# Minibinder variants against alpha-D-kanosaminyltransferase

The starting design, an 85-residue helical minibinder, sat against an alphaproteobacterial alpha-D-kanosaminyltransferase mainly through its acidic second helix and the preceding loop. All structures and outcomes below are model predictions, untested by experiment.

Target sequence: MRVLQAMAGAEFGGAEAFFIRLILALKRAGLDQRVVIRNHPARAMALRDGGIEPVELPFGGFLDFSTKAALKREIQAYRPDVVLTWMNRATAQCPQGDFVHVGRLGGYYDLKYYRSCDHLIGNTEDIRDYLIADGWPKEGAHYLPNFVPGHKAEPISRREFFTPEGAPLVVALGRLHENKAFDVLLEAMVRIPDAYLWIAGDGPLRKDLEKTSEDVGVRSRTRFLGWREDTAALLAAADIFVCPSRHEPLGNVVLEAWAQGMPVIAADSYGPGTLIENRETGILVPVDDAPTMGKALRNLFEDDQLRHRIARQGQQAYKKNFTEQIVIDQYLDFFESLLKTDETPGQEAP

Starting design: PSEKDIQTVEYYTKQFIKADGLYPNSILDEGEEDEADNLLQQYEDYALELISTVLNTGDQEKIKEISEKLDDLLRQIYSILELEY

The predicted pose of the binder on its target:
């Protein structure tokens, strides 16, 4: 089986990160792949380091007259059984041919852009259900989740960020953007006066959030760490992870916290709300409700048994559904199923 | 087509090129990456409709309607990209 994968995403997008992880995991599993990407040196380097030489194309807008023809030539030379295109731009540039065309979606797209596809993948059950509800044939709409790395990290020393070893520690991760609602988290920290907060990320609200932390009186217990690549080590150092986001479509940060065995409190935004089973795999609080978030934090810090149970159940949800091996097995089974046409009646499994 | 209508097309085409050029250089969560990609595609569709309207009919009500949609899409794109529109 030969699979051609194509994507024209952002420089350091979450979809780009998963695209690379999935391709390299499928390669280690022995899948024959051809990879086509938008011109991007760092992405090309990551693929080459994993032993895949990508084809780099412009994937420009309506002023690009070359990408579709070049992609057609790559398809003709490689002769894939399946072409998997990620998001609108790559899907739009895919020619028709003697392959199964699969569109992969991390959002709620207009289906008119996917009419050339035989099958669609949503990375949440809700996206898959949306596709069916919007008129896509049920047999052609699939749920295949993301995975995140599961290796346990060594915790970073709390002393590196001037945090007492015995103090309660809360960690949050993400762009310092209005969507992530770190202002709500800062307000919630008022209710836990002995706790420290690490916020890892950068973004346009950095100065506003620092001012908010001063205004509400938590600045001395708050550490703005900037952009970090060692997020697993930060998570491993924490007592509780909080996803305060008012807008969080997928909730990949919840999976990352679960993988490190961290108990999660999240605002009941779309992604975390669908991933977390309240009071089982995490704690859900209303969006923009700092008092309730603060109460949830205090309850988990004061109840070791509940905190450890929530952490264990979250990690078990991760291990059951979101590991590399589980997800790549689903992708491989899916690709094999696309080639099983016109088989003899009653022939079920190999 | 009128000079005003040509200037309108030039403005929105320039805005698309700018926004589309910023997207590949952005740091986005996966769901946000998808949202921006979807909005850029919608923008491209409306920009092509604007061009067609200007060249074929010059319908001023339609041009105004499309322009308002393009402005709304630009605001949404720039919000996701962490930029002021």
């Amino acid at each position: 089986m030969r699979v051609l994968q194509a994507m024209a995403g952002a420089e350091f997008g979450g979809a780009e990160a998963f695209f690379i992880r999935l391709i390299l995991a499928l390669k280690r599993a022995g899948l024959d792949q051809r990879v086509v990407i938008r011109n991007h040196p760092a992405r090309a380097m990551a693929l080459r380091d994993g032993g895949i030489e990508p084809v780099e194309l412009p994937f420009g807008g309506f002023l690009d007259f070359s990408t579709k023809a070049a992609l057609k030539r790559e398809i003709q030379a490689y002769r894939p059984d399946v072409v998997l295109t990620w998001m609108n731009r790559a899907t739009a540039q895919c020619p028709q041919g003697d392959f199964v065309h699969v569109g992969r979606l991390g959002g709620y797209y207009d289906l008119k852009y996917y009419r050339s596809c035989d099958h669609l993948i949503g990375n949440t059950e809700d996206i898959r259900d949306y596709l069916i509800a919007d008129g896509w044939p049920k047999e052609g709409a699939h749920y295949l989740p993301n995975f995140v790395p599961g290796h346990k990290a060594e915790p970073i020393s709390r002393r590196e960020f001037f945090t007492p070893e015995g103090a309660p520690l809360v960690v949050a991760l993400g762009r310092l953007h209005e969507n992530k609602a770190f202002d709500v988290l800062l307000e919630a920290m008022v209710r836990i006066p002995d706790a420290y907060l690490w916020i890892a990320g950068d973004g346009p609200l950095r100065k506003d959030l620092e001012k908010t932390s001063e205004d509400v009186g938590v600045r001395s217990r708050t550490r703005f760490l900037g952009w970090r690549e060692d997020t697993a080590a930060l998570l491993a150092a924490a007592d509780i992870f909080v996803c305060p986001s008012r807008h969080e479509p997928l909730g990949n940060v919840v999976l990352e916290a679960w993988a490190q065995g961290m108990p999660v409190i999240a605002a009941d935004s779309y992604g975390p709300g669908t991933l977390i089973e309240n009071r089982e795999t995490g704690i859900l609080v209303p969006v923009d409700d700092a008092p309730t978030m603060g109460k949830a934090l205090r309850n988990l810090f004061e109840d070791d048994q509940l905190r450890h149970r929530i952490a264990r159940q979250g990690q078990q949800a991760y291990k059951k559904n979101f590991t590399e091996q589980i997800v790549i097995d689903q992708y491989l089974d899916f690709f094999e199923s696309l080639l099983k046409t016109d088989e003899t009646p009653g022939q079920e499994a190999p | 087509p009128s000079e005003k209508d040509i200037q309108t097309v030039e403005y929105y085409t320039k805005q698309f090129i700018k926004a589309d050029g910023l997207y590949p250089n952005s740091i986005l969560d996966e769901g946000e990456e998808d949202e921006a990609d979807n909005l850029l595609q919608q923008y491209e569709d409306y920009a092509l409709e604007l061009i067609s309207t200007v060249l074929n009919t010059g319908d001023q009500e339609k041009i105004k309607e499309i322009s308002e949609k393009l402005d709304d899409l630009l605001r949404q794109i720039y919000s996701i990209l962490e930029l002021e529109y």

Each round mutated the incumbent, the best binder so far, and was compared with it.

1. Binder tyrosine 23, a loop residue resting on target Gly9 and Ala10, was mutated to phenylalanine. The ranking was essentially unchanged, and the incumbent stayed. Phe23 kept both contacts, suggesting that the hydroxyl contributed little.

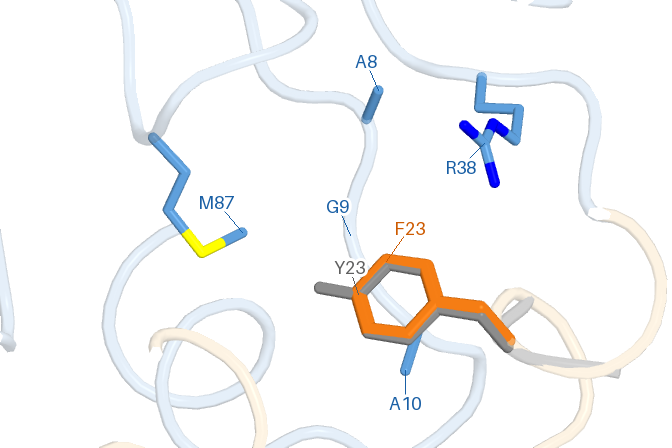
Tyrosine 23 to phenylalanine near target Gly9 and Ala10, with the old side chain gray, the new one orange and target residues blue. These views use one predicted model apiece and draw its polar contacts as dashes; the text goes by what most predictions agree on, which may be fewer bonds.

2. This round combined leucine 22 to lysine with glutamate 44 to aspartate. Loop residue Leu22 had no stable partner, while Glu44, in helix 2, lay against target Gly61 and Phe62 and hydrogen-bonded to the latter's backbone. The pair ranked higher and was carried forward. Asp44 preserved those contacts, Lys22 grazed target Ala10, and binder Asp20 gained a salt bridge to target Arg38. That bridge may have helped, but neither mutation could be credited alone.

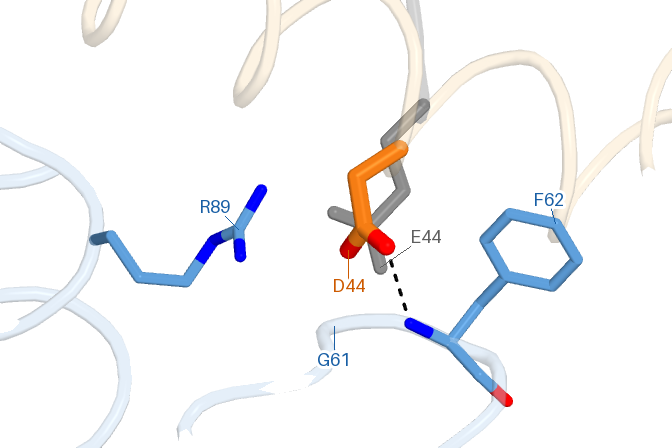
Glutamate 44 to aspartate, with target Gly61, Phe62 and Arg89.

3. Aspartate 29 to leucine was paired with glutamate 32 to valine, where the loop met helix 2. Both acids had formed salt bridges to target Lys180, and Glu32 another to target Arg175. The calculation disfavored the variant. The binder shifted, with Leu29 only brushing target Phe12 and Gly13, and Val32 target Arg175. Hydrophobic side chains apparently gave up the charge pairing without finding much packing in return.

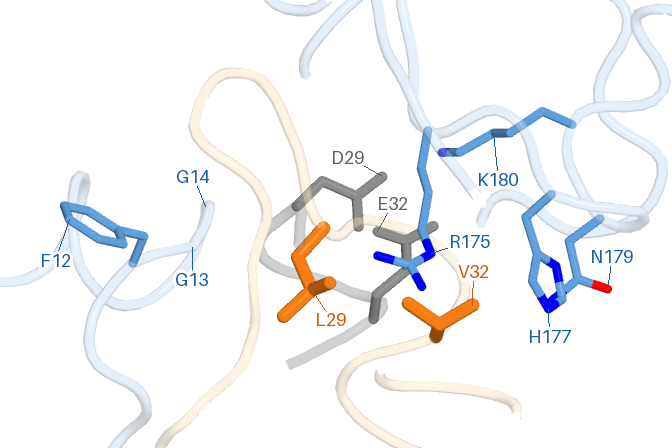
Aspartate 29 to leucine and glutamate 32 to valine, with target Phe12, Arg175 and Lys180.

4. The loop received aspartate 29 to serine and glutamate 30 to methionine. Asp29 had paired with target Lys180, while Glu30 had formed a salt bridge to target Arg104 and hydrogen bonds to target Asn123 and Asn146. This variant ranked far lower. In a shifted pose, Ser29 skimmed target Gly14 and Met30 lay on target Gly174. Losing the glutamate's polar network was a plausible cause, though the two mutations were not separated.

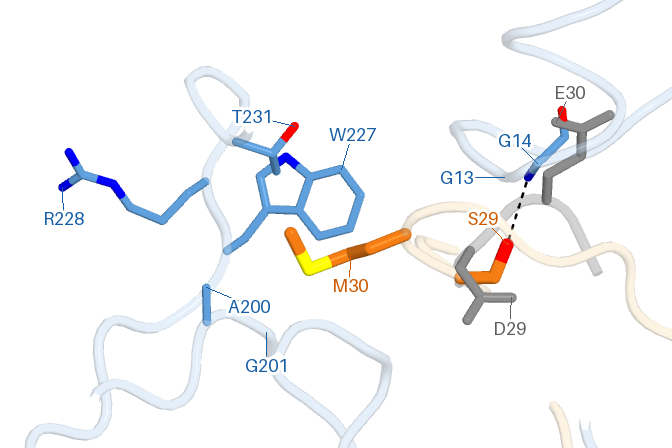
Aspartate 29 to serine and glutamate 30 to methionine near target Gly14 and Trp227, with the old binder overlaid on the new pose.

5. Aspartate 29 was mutated to histidine. Besides pairing with target Lys180, it had sat close to the like charge of target Glu248. The mutant ranked higher and became the incumbent. His29 packed against target Val253 and hydrogen-bonded to target Glu256, while the loop gained hydrogen bonds to target Glu11 and Trp227. Histidine probably relieved repulsion while supplying contacts that leucine and serine had not.

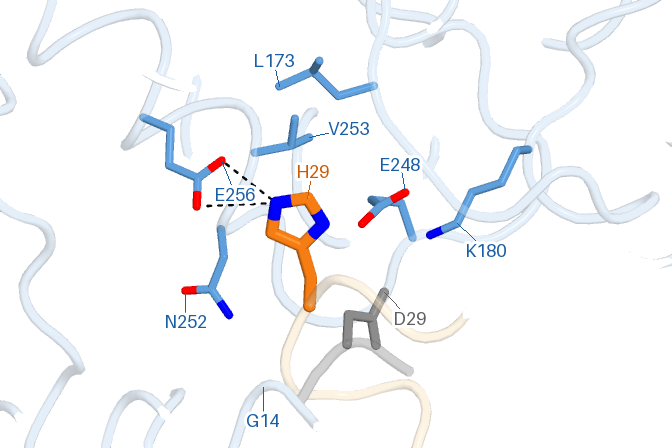
Aspartate 29 to histidine, with target Lys180, Glu248, Val253 and Glu256.

6. Glutamate 30 was shortened to aspartate. It had reached target Arg104, Asn123 and Asn146 while lying against Gly14, Ala15, Gly106 and Leu250. The calculation strongly disfavored the mutation. Asp30 made only glancing contact with target Pro249 and Leu250, and binder His29 lost its hydrogen bond. Since the charge was unchanged, reach appeared to be decisive.

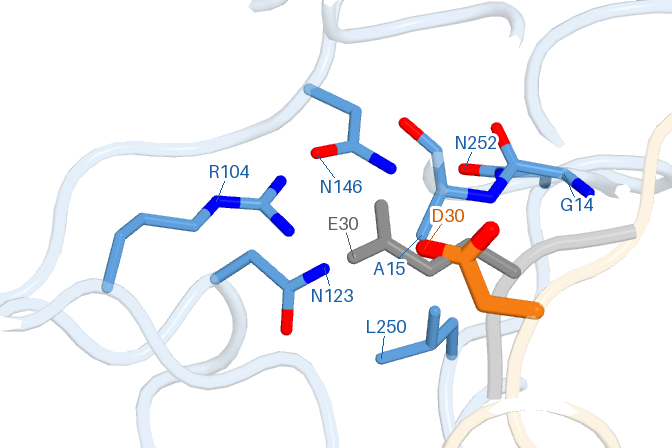
Glutamate 30 to aspartate, with target Arg104, Asn123 and Asn146.

7. Serine 26 to asparagine accompanied glycine 31 to methionine, both in the loop. Ser26 had rested on target Asp202, and Gly31 had lightly touched target Gly106, Pro249 and Leu250. The result ranked much lower. The binder moved, neither new residue made firm contact, and His29 left target Val253. Methionine may have been too bulky for the glycine's place, although Asn26 could also have contributed.

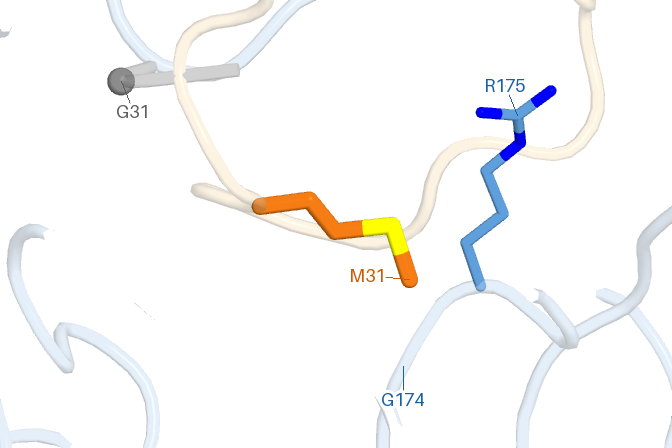
Glycine 31 to methionine near target Gly174 and Arg175, with the old binder overlaid on the new pose.

8. In helix 2, aspartate 34 was lengthened to glutamate. It had lain along target Gly107, Tyr108 and Tyr109, hydrogen-bonding to the Tyr108 backbone. This mutation was heavily disfavored. Glu34 gained a salt bridge to target Arg104 and hydrogen bonds to target Gly106 and Tyr109, but binder His29, Glu30 and Asp37 each lost a contact. The longer acid may have intruded on the site occupied by Glu30.

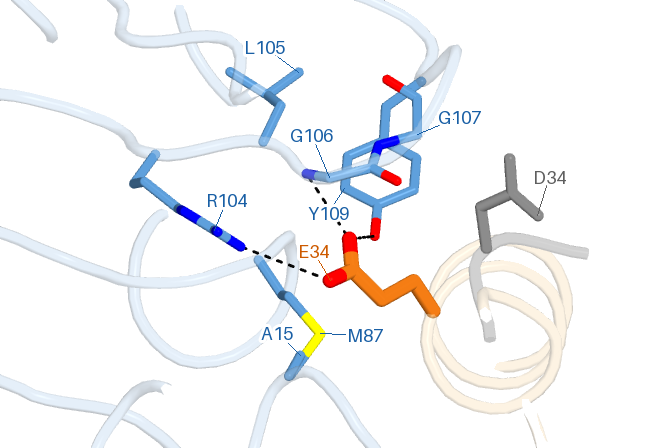
Aspartate 34 to glutamate, with target Arg104, Gly106 and Tyr109.

9. Histidine 29 to aspartate was combined with aspartate 34 to glutamate. His29 had contacted target Val253 and Glu256, and Asp34 the target's Gly107–Tyr109 stretch. The combination ranked far below the incumbent. The pose changed, Asp29 returned to target Lys180 and Glu248, and Glu34 again reached target Arg104. Both mutations probably cost something, given rounds 5 and 8.

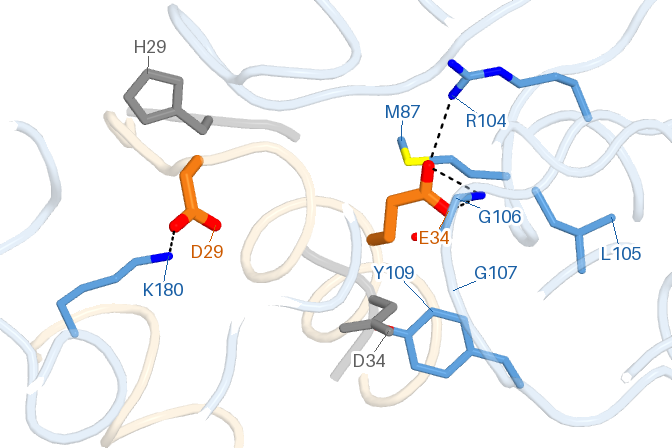
Histidine 29 to aspartate and aspartate 34 to glutamate, with target Arg104, Tyr109 and Lys180.

10. Proline 24, a loop residue without a lasting target contact, was mutated to glutamate. The calculation ranked it much lower. Glu24 formed a salt bridge to target Arg38 and a backbone hydrogen bond to target Glu11, but binder Gly21 and Asn25 lost their bonds to target Glu11 and Trp227, respectively. Proline's rigid ring may have held the loop in a more favorable shape.

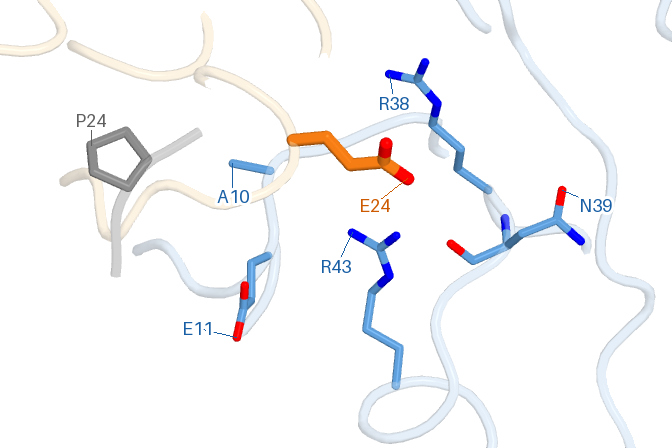
Proline 24 to glutamate near target Glu11 and Arg38, with the old binder overlaid on the new pose.

11. Glutamate 30, the partner of target Arg104, Asn123 and Asn146, was changed to serine. The variant was strongly disfavored. Ser30 lay instead against target Arg175, its backbone bonded to target Lys180. A small, neutral side chain presumably could not anchor the loop at the original site.

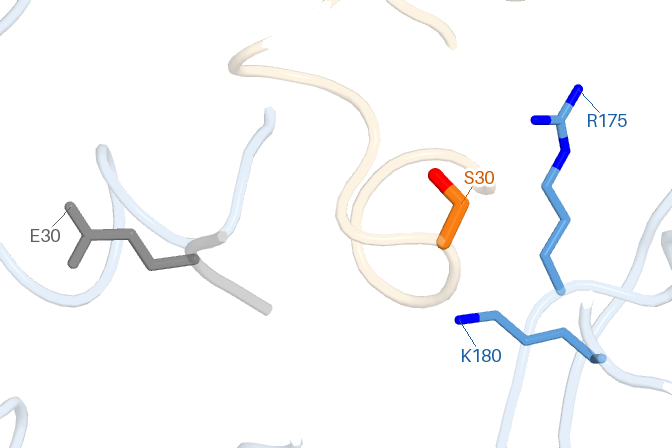
Glutamate 30 to serine near target Arg175 and Lys180, with the old binder overlaid on the new pose.

12. Aspartate 34 to glutamate came with glutamate 82 to glycine. Asp34 had bonded to the backbone of target Tyr108, and Glu82, near the binder's C-terminus, had paired with target Arg175. Together they ranked far lower. Glu34 bonded to the backbone of target Gly106 and Gly107, Gly82 scarcely reached the target, and binder Asp37 lost hydrogen bonds to target Asn88. Glu34 again seemed to unsettle its neighbors, and the missing salt bridge may have added to the cost.

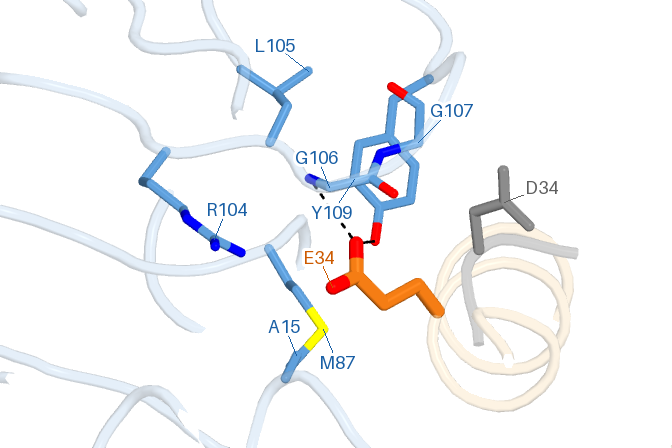
Aspartate 34 to glutamate, with target Gly106, Gly107 and Tyr109.

13. Glutamine 41, in helix 2, was mutated to tyrosine. It had rested against target Asn88 and Tyr113 and hydrogen-bonded to target Arg89 and Tyr113. The mutant ranked lower. Tyr41 met target Ala92 and Tyr113 without those bonds, suggesting that a flexible amide suited this polar spot better than a ring.

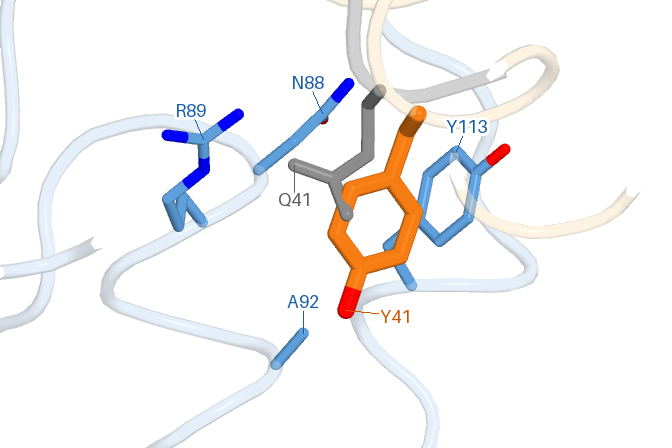
Glutamine 41 to tyrosine, with target Asn88, Arg89, Ala92 and Tyr113.

14. Glutamine 42, in helix 2, was mutated to tryptophan. It had made slight contact with target Asp110 and Tyr113. The calculation favored the mutation, and it was kept. Trp42 packed against both residues and hydrogen-bonded to Asp110, while binder Ser26 gained a bond to target Arg175. The indole likely helped by offering both a broad surface and a hydrogen-bond donor.

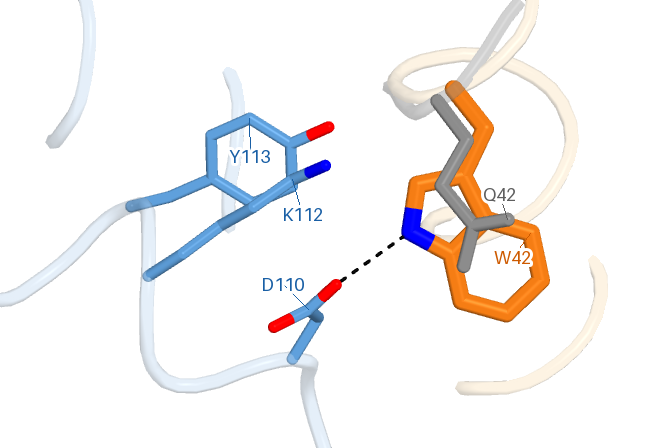
Glutamine 42 to tryptophan, with target Asp110, Lys112 and Tyr113.

The best design came from round 14 and carried leucine 22 to lysine, aspartate 29 to histidine, glutamine 42 to tryptophan and glutamate 44 to aspartate. It ranked far higher than the start, and its interface was predicted with confidence.

Final design: PSEKDIQTVEYYTKQFIKADGKYPNSILHEGEEDEADNLLQWYDDYALELISTVLNTGDQEKIKEISEKLDDLLRQIYSILELEY

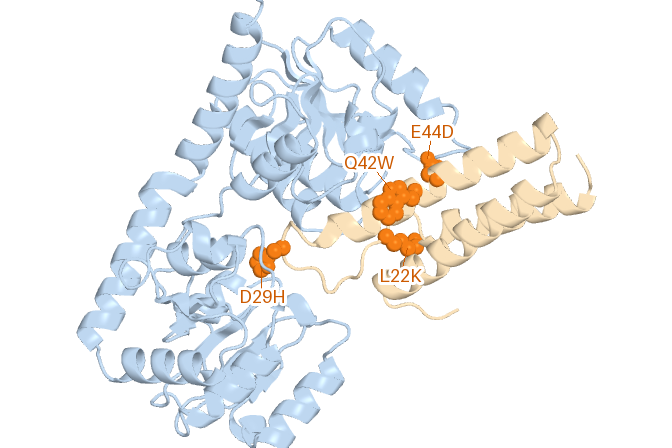
The final complex, with the target pale blue, the binder pale orange and side chains differing from the start as orange spheres.

Against this target, the predictions favored acids of particular lengths: glutamate at binder position 30, reaching target Arg104, Asn123 and Asn146, and aspartate at 34, along the target's Tyr108 backbone. They also preferred histidine at 29 beside target Glu256, glutamine at 41 beside target Arg89, and tryptophan at 42 against target Asp110 and Tyr113. Binder Phe16, Asp44 and Leu48 helped cover target Phe62, while binder position 23 accepted either ring tried. The calculations argued against resizing the acids at 30 and 34 or putting glutamate in place of binder Pro24, even when a new salt bridge resulted. On evidence from paired mutations only, they also disfavored hydrophobic residues at 29 and 32 and bulk at 31.